# A helical minibinder against a WXG100 family protein

## The starting interface

The starting design is a 65-residue minibinder that lays its first and third helices against a largely helical protein from Micrococcaceae, a WXG100 family type VII secretion target. All structures and outcomes described here are computed predictions, not measurements.

Target sequence: MAIWGADVEQLRTLGSKLQAGAGEIEQQRSNLSRVLDSTNWEGPDATHFRGEWSGTHTAALNQVIQALKDAGQKATKNANEQDQASR

Starting binder sequence: SSGLTPSELTARFPKLFFRAAQLPSPEVRAEIRREMDEIIRDMEEKGVDPEVVEIFKEFKRIILA

Predicted structure:
Amino acid sequence: MAIWGADVEQLRTLGSKLQAGAGEIEQQRSNLSRVLDSTNWEGPDATHFRGEWSGTHTAALNQVIQALKDAGQKATKNANEQDQASR
Amino acid sequence: SSGLTPSELTARFPKLFFRAAQLPSPEVRAEIRREMDEIIRDMEEKGVDPEVVEIFKEFKRIILA
């Protein structure tokens, strides 16, 4: 909490990092889907994972991606508001 | 290892991922890192495809950076 209220540049950097992280996770989500379609990993464990991935795990990961984007936007907005108030 | 299937391990990982995304204290982040490392190690021991394992390592690196 102190980091959020102490420095506009730290808040802006956090916002940027959260947005970048969300984008990287989106890329890895897409990469995992591609690998699961193209890999020779077979067997009951692979079949279970593919089933869980296409539904449950993708949905949970999408929630994380959105949460990071929202937090990043909020941090950037707060930094901009503090910057304006300080001018 | 835990005895969980690869499917059960991957179900645990998204929950840890969500917790890490909420910007927890350094102590909680360290616990999450330890749990994620255990899951990745268990996946390797159970013979999960190395390409899949590498993607989970990337997920960990991104969220705990």

On the binder's first helix, P6, S7 and T10 meet target D45, H48, F49 and H57, while F17, F18 and A21 cover a hydrophobic surface formed by target I25, L61, V64 and L68. Binder loop residues V48 and D49 lie against target W41. On the third helix, binder V52, I55, F56, F59 and I62 follow the target helix from G21 to V35.

## The first helix and the loop beside target W41

As for A to L at position 11, in the first helix, the binder is predicted to bind about as well as before. Alanine only grazes target H57, whereas leucine rests against both H57 and E52. The added contact brings no clear benefit, and alanine stays.

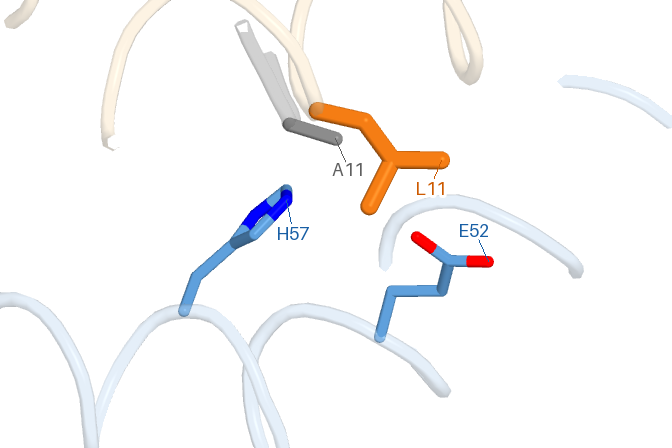
A to L at binder position 11 beside target E52 and H57, with the old side chain in gray, the new one in orange and target residues in blue. Throughout, dashed lines are the polar contacts of just the one model drawn; the description keeps to bonds found in a majority of the models.

With D to P at loop position 49, the binder's predicted hold on the target tightens greatly. Aspartate lies against target T39 and W41 and hydrogen-bonds to T39. Proline touches both without that bond, and the binder's first helix gains contacts with target W41 and H57. A rigid, uncharged ring may steady the loop and suit the tryptophan better than a carboxylate does. The mutation is carried forward.

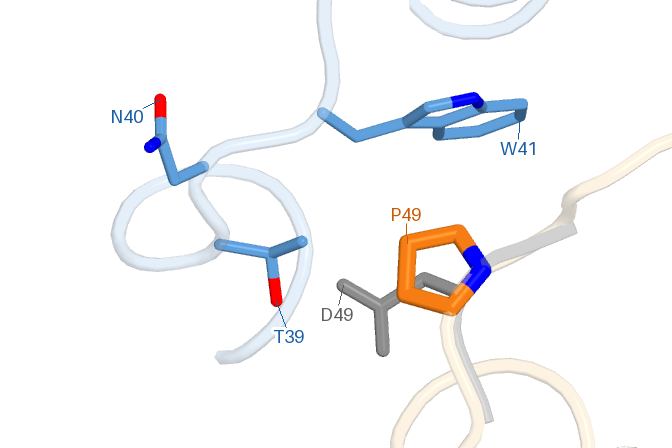
D to P at binder position 49, with target T39, N40 and W41.

As long as F to Y at position 17 is included, the binder is expected to underperform the best design so far. Tyrosine keeps this first-helix site against target L61 and V64 and also reaches H57, but binder S7 loses its hydrogen bonds to that histidine. The hydroxyl may fit poorly in these hydrophobic surroundings or disturb the histidine. Phenylalanine stays.

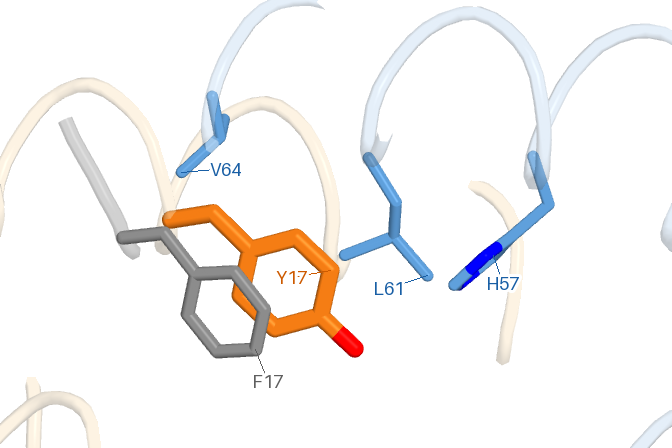
F to Y at binder position 17, with target H57, L61 and V64.

The variant with P to I at position 14 is predicted to bind far more tightly than the best design so far. Proline contacts only target A60, while isoleucine spans A60 and H57. Elsewhere, binder F17 regains contact with target I25, and binder F59 reaches target W53. Isoleucine plausibly helps both by adding hydrophobic surface and by giving the first helix the backbone amide hydrogen that proline lacks. It is carried forward with P49.

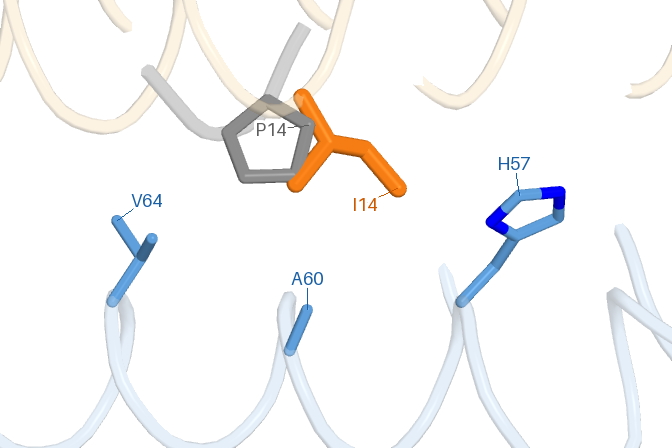
P to I at binder position 14, with target H57, A60 and V64.

## The third helix and the amino-terminal edge

As for I to V at position 55, in the third helix, modelled binding ends up about where it was. Isoleucine contacts target N31, L32 and V35, and the smaller valine contacts Q28 and L32. The salt bridge from binder R61 to target E24 disappears. Keeping a nonpolar side chain against target L32 appears sufficient, but the mutation is not adopted.

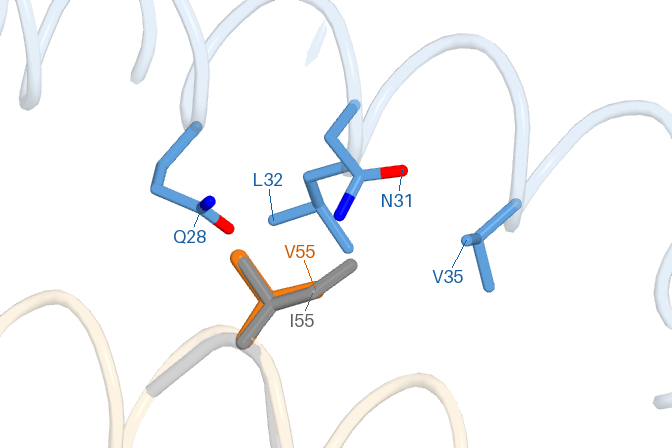
I to V at binder position 55, with target Q28, N31, L32 and V35.

With T to N at position 5, the computed hold on the target is essentially unchanged. In the loop before the first helix, threonine just brushes target D45, and asparagine is similarly marginal against D45 and H48. The position seems too peripheral for this exchange to matter, and threonine remains.

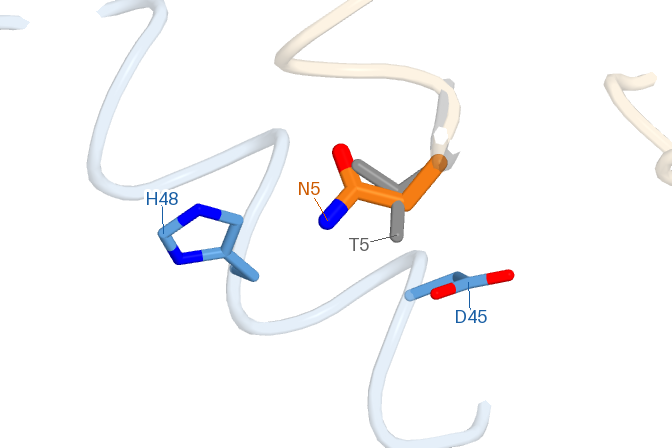
T to N at binder position 5, with target D45 and H48.

When it carries I to D at position 55, the binder is expected to fall behind the best design so far. Aspartate hydrogen-bonds to target Q28 and N31 and still touches L32, but gives up isoleucine's contact with V35. The new bonds probably fail to repay the cost of partly burying a charge beside a leucine. Isoleucine is retained.

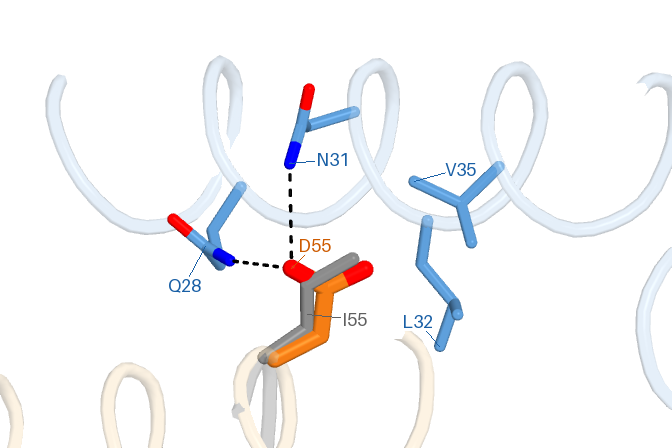
I to D at binder position 55, with target Q28, N31, L32 and V35.

The variant with I to K at position 55 has weaker predicted binding than the best design so far. Lysine keeps target N31 and L32 but loses V35, and binder R61 no longer pairs with target E24. Valine shares both losses without a penalty, so the likelier cause is a charge, of either sign, on this hydrophobic patch. Isoleucine again stays.

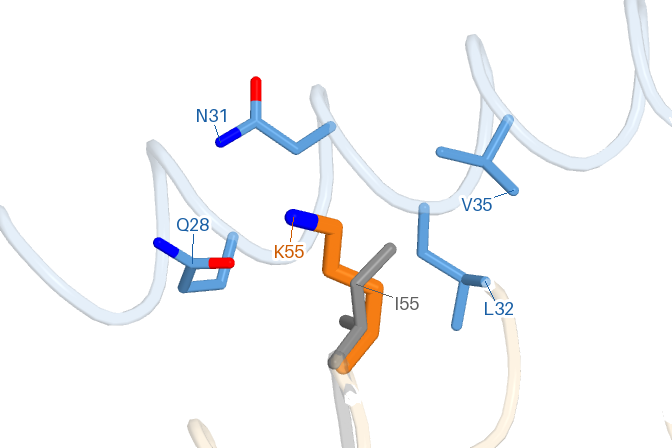
I to K at binder position 55, with target Q28, N31, L32 and V35.

For I to L at position 62, predicted binding comes out much as before. Late in the third helix, leucine preserves contact with target E24 and I25 but not G21, and the binder's R61 salt bridge is lost. Either hydrophobic shape appears adequate, and the design keeps isoleucine.

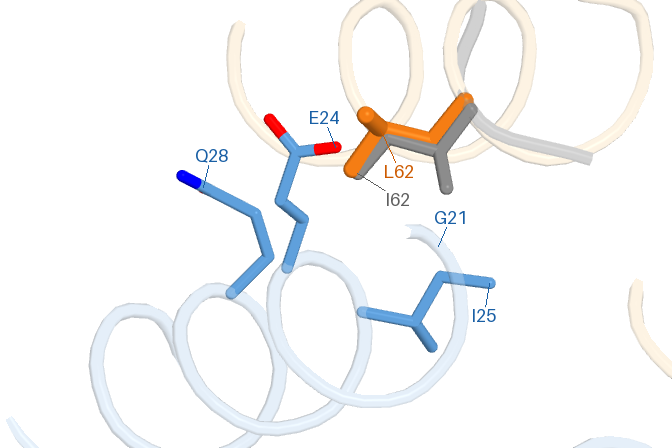
I to L at binder position 62, with target G21, E24, I25 and Q28.

## Around target W41, F49 and H57

With S to T at position 7, the binder's modelled grip stays about the same. Serine touches target E52 and hydrogen-bonds to H57 through both side chain and backbone. Threonine keeps the E52 contact and the backbone bond, but otherwise bonds to target H48 and the backbone of target F49. This looks like an even exchange of polar partners, and serine stays.

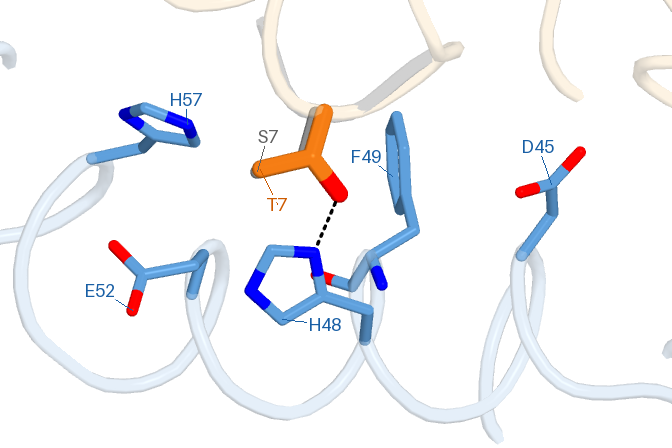
S to T at binder position 7, with target D45, H48, F49, E52 and H57.

As long as P to H at position 6 is present, the binder is predicted to fall far short of the best design so far. Proline nestles against target W41, D45 and F49, whereas histidine reaches only W41 and D45. Proline is well suited to the start of a helix, and its compact ring probably fits beside these aromatic residues in a way that the larger, polar histidine cannot. The mutation is dropped.

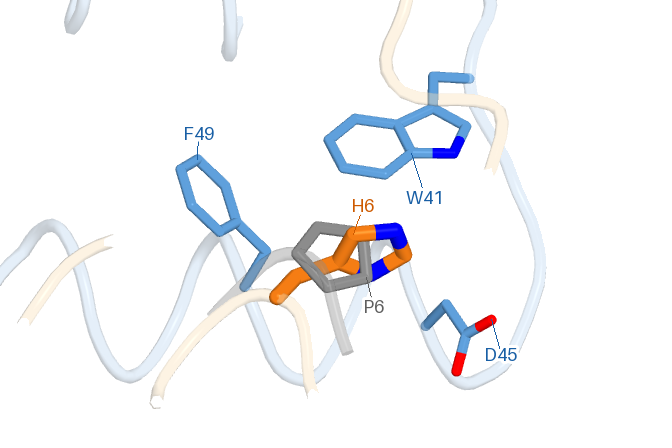
P to H at binder position 6, with target W41, D45 and F49.

The variant with P to Y at position 49 is computed to bind less tightly than the best design so far. Proline at this stage rests on target W41. Tyrosine touches T39 as well, but binder E51 loses its packing and hydrogen bond with that threonine. Since aspartate also ranks below proline, the loop may benefit more from a constrained backbone than from added contact. Proline is kept.

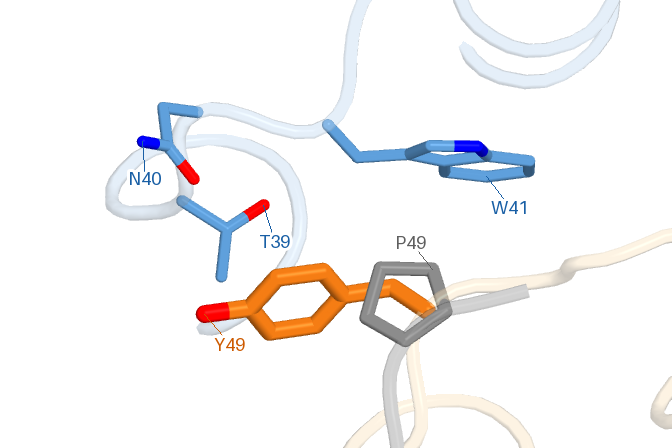
P to Y at binder position 49, with target T39, N40 and W41.

As for A to N at position 11, the binder ends up with about the same predicted affinity. Asparagine turns alanine's glancing contact with target H57 into a hydrogen bond. Neither this bond nor leucine's packing makes a clear difference, suggesting a permissive site, and alanine remains.

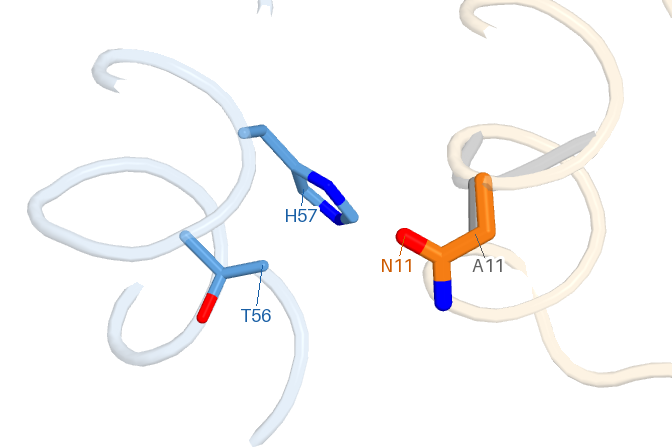
A to N at binder position 11, with target T56 and H57.

## The hydrophobic center and its margins

With F to Y at position 59, the predicted hold on the target loosens. Phenylalanine projects from the third helix among target I25, Q28, W53 and L61. Tyrosine loses W53 while keeping the others, and hydrogen-bonds to the backbone of target Q28 and R29. Those bonds may not compensate for removing its hydroxyl from water and fitting it into a largely nonpolar site. Phenylalanine stays.

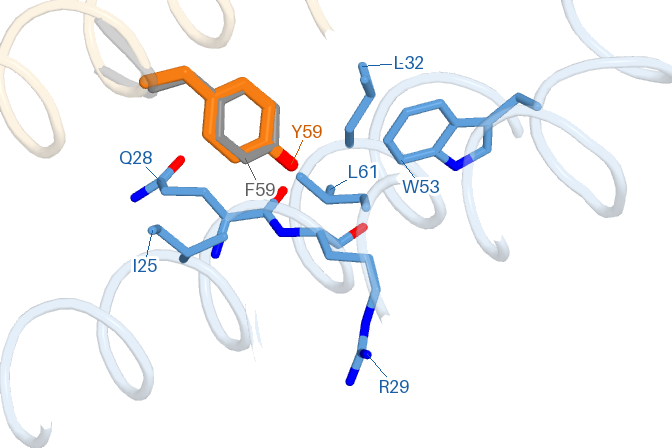
F to Y at binder position 59, with target I25, Q28, R29, L32, W53 and L61.

When E to S at position 51 is included, the binder is expected to track the best design so far closely. Glutamate, early in the third helix, leans on target V35 and T39 and hydrogen-bonds to T39. Serine retains only the hydrogen bond, which suggests that the charge and extra packing are dispensable. The mutation is not carried forward.

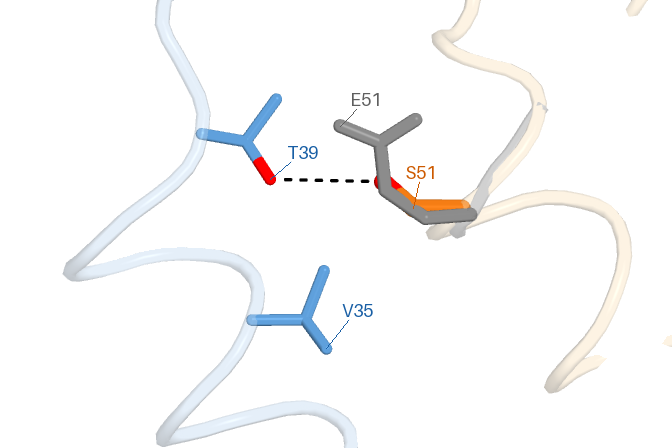
E to S at binder position 51, with target V35 and T39.

The variant with P to Y at position 6 is predicted to bind far less tightly than the best design so far. Like histidine, tyrosine keeps target W41 and D45 but loses F49. Binder S7 also trades its hydrogen bonds to target H57 for bonding to E52. The shared result points to proline's compact fit or its backbone shape as the important feature, and proline remains.

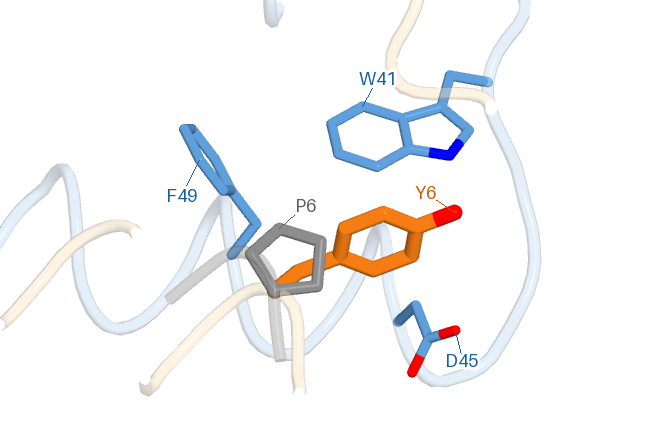
P to Y at binder position 6, with target W41, D45 and F49.

As for F to M at position 17, the binder ends up with better predicted binding. Both side chains contact target I25, L61 and V64, so the partners alone do not explain the gain. Binder I14 newly reaches target L61 and binder F18 reaches target A67, while binder L23 and F59 lose target L14 and W53, respectively. Flexible, nonpolar methionine may let the first helix settle more comfortably than either aromatic ring does. The mutation is carried forward.

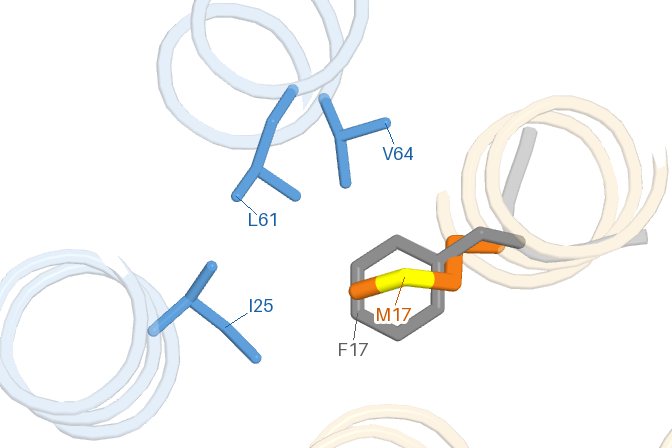
F to M at binder position 17, with target I25, L61 and V64.

With I to L at position 14, the modelled hold is about the same. Leucine covers target H57, A60 and L61 just as isoleucine does, although binder M17 loses contact with target I25. The site appears to accept either aliphatic shape, and isoleucine is retained.

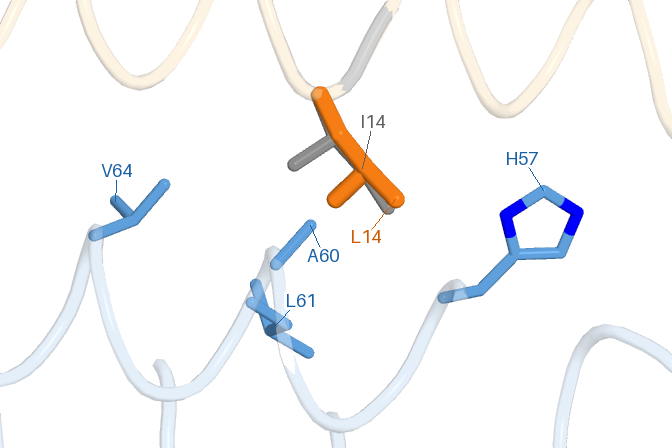
I to L at binder position 14, with target H57, A60, L61 and V64.

As long as it carries A to G at position 65, the binder is expected to stay roughly level with the best design so far. Either terminal residue hydrogen-bonds to target K17 through its backbone, which presumably makes the methyl group unimportant. Alanine stays.

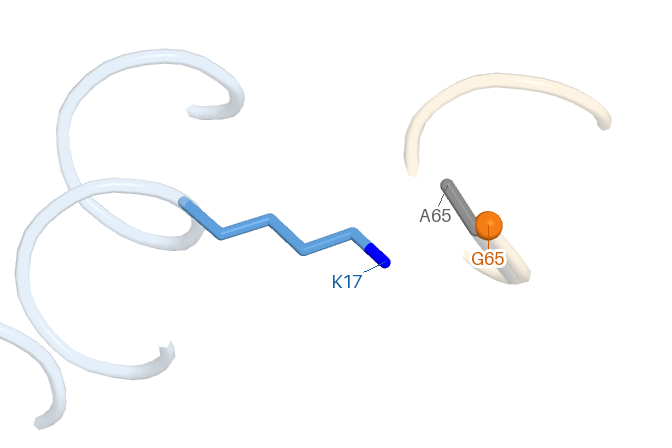
A to G at binder position 65, with target K17.

## The complete interface

The best design overall combines D to P at position 49, P to I at position 14 and F to M at position 17. It is predicted to bind far better than the starting design, and its interface is modelled with confidence.

Final binder sequence: SSGLTPSELTARFIKLMFRAAQLPSPEVRAEIRREMDEIIRDMEEKGVPPEVVEIFKEFKRIILA

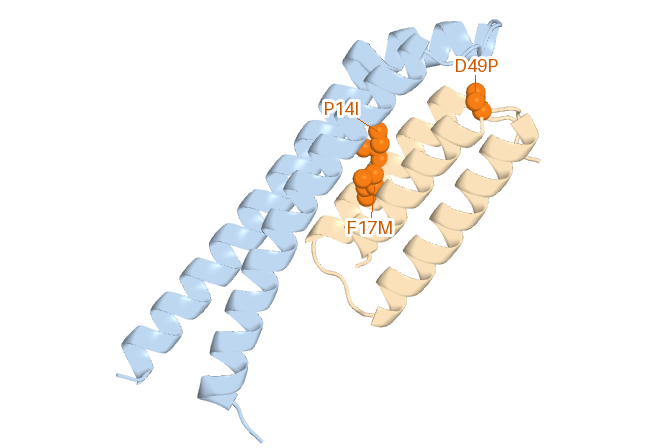
The whole final complex, with the target in pale blue, the binder in pale orange and side chains that differ from the start as orange spheres.

The predictions favor a binder that presents a continuous hydrophobic face across two helices. On the first, position 14 suits isoleucine or leucine against target H57, A60 and L61, and position 17 does best with methionine against target I25, L61 and V64. On the third, position 55 suits isoleucine or valine over target L32, position 59 prefers phenylalanine to tyrosine, and position 62 accepts isoleucine or leucine beside target I25. Binder F18, V52, F56 and I63 extend this face, although no variant tests them.

Near target W41, the predictions favor proline at binder positions 6 and 49, at the start of a helix and in a loop, whereas they disfavor it within the helix at position 14. Binder positions 5, 7, 11, 51 and 65 tolerate the substitutions tried, and the salt bridge to target E24 appears optional. The features to avoid are larger aromatic rings at binder position 6, aspartate or tyrosine at 49, a charge at 55, and a tyrosine hydroxyl at 17 or 59. On this target's hydrophobic surface, a well-fitting nonpolar side chain is predicted to serve better than a polar one, even when the polar one adds hydrogen bonds.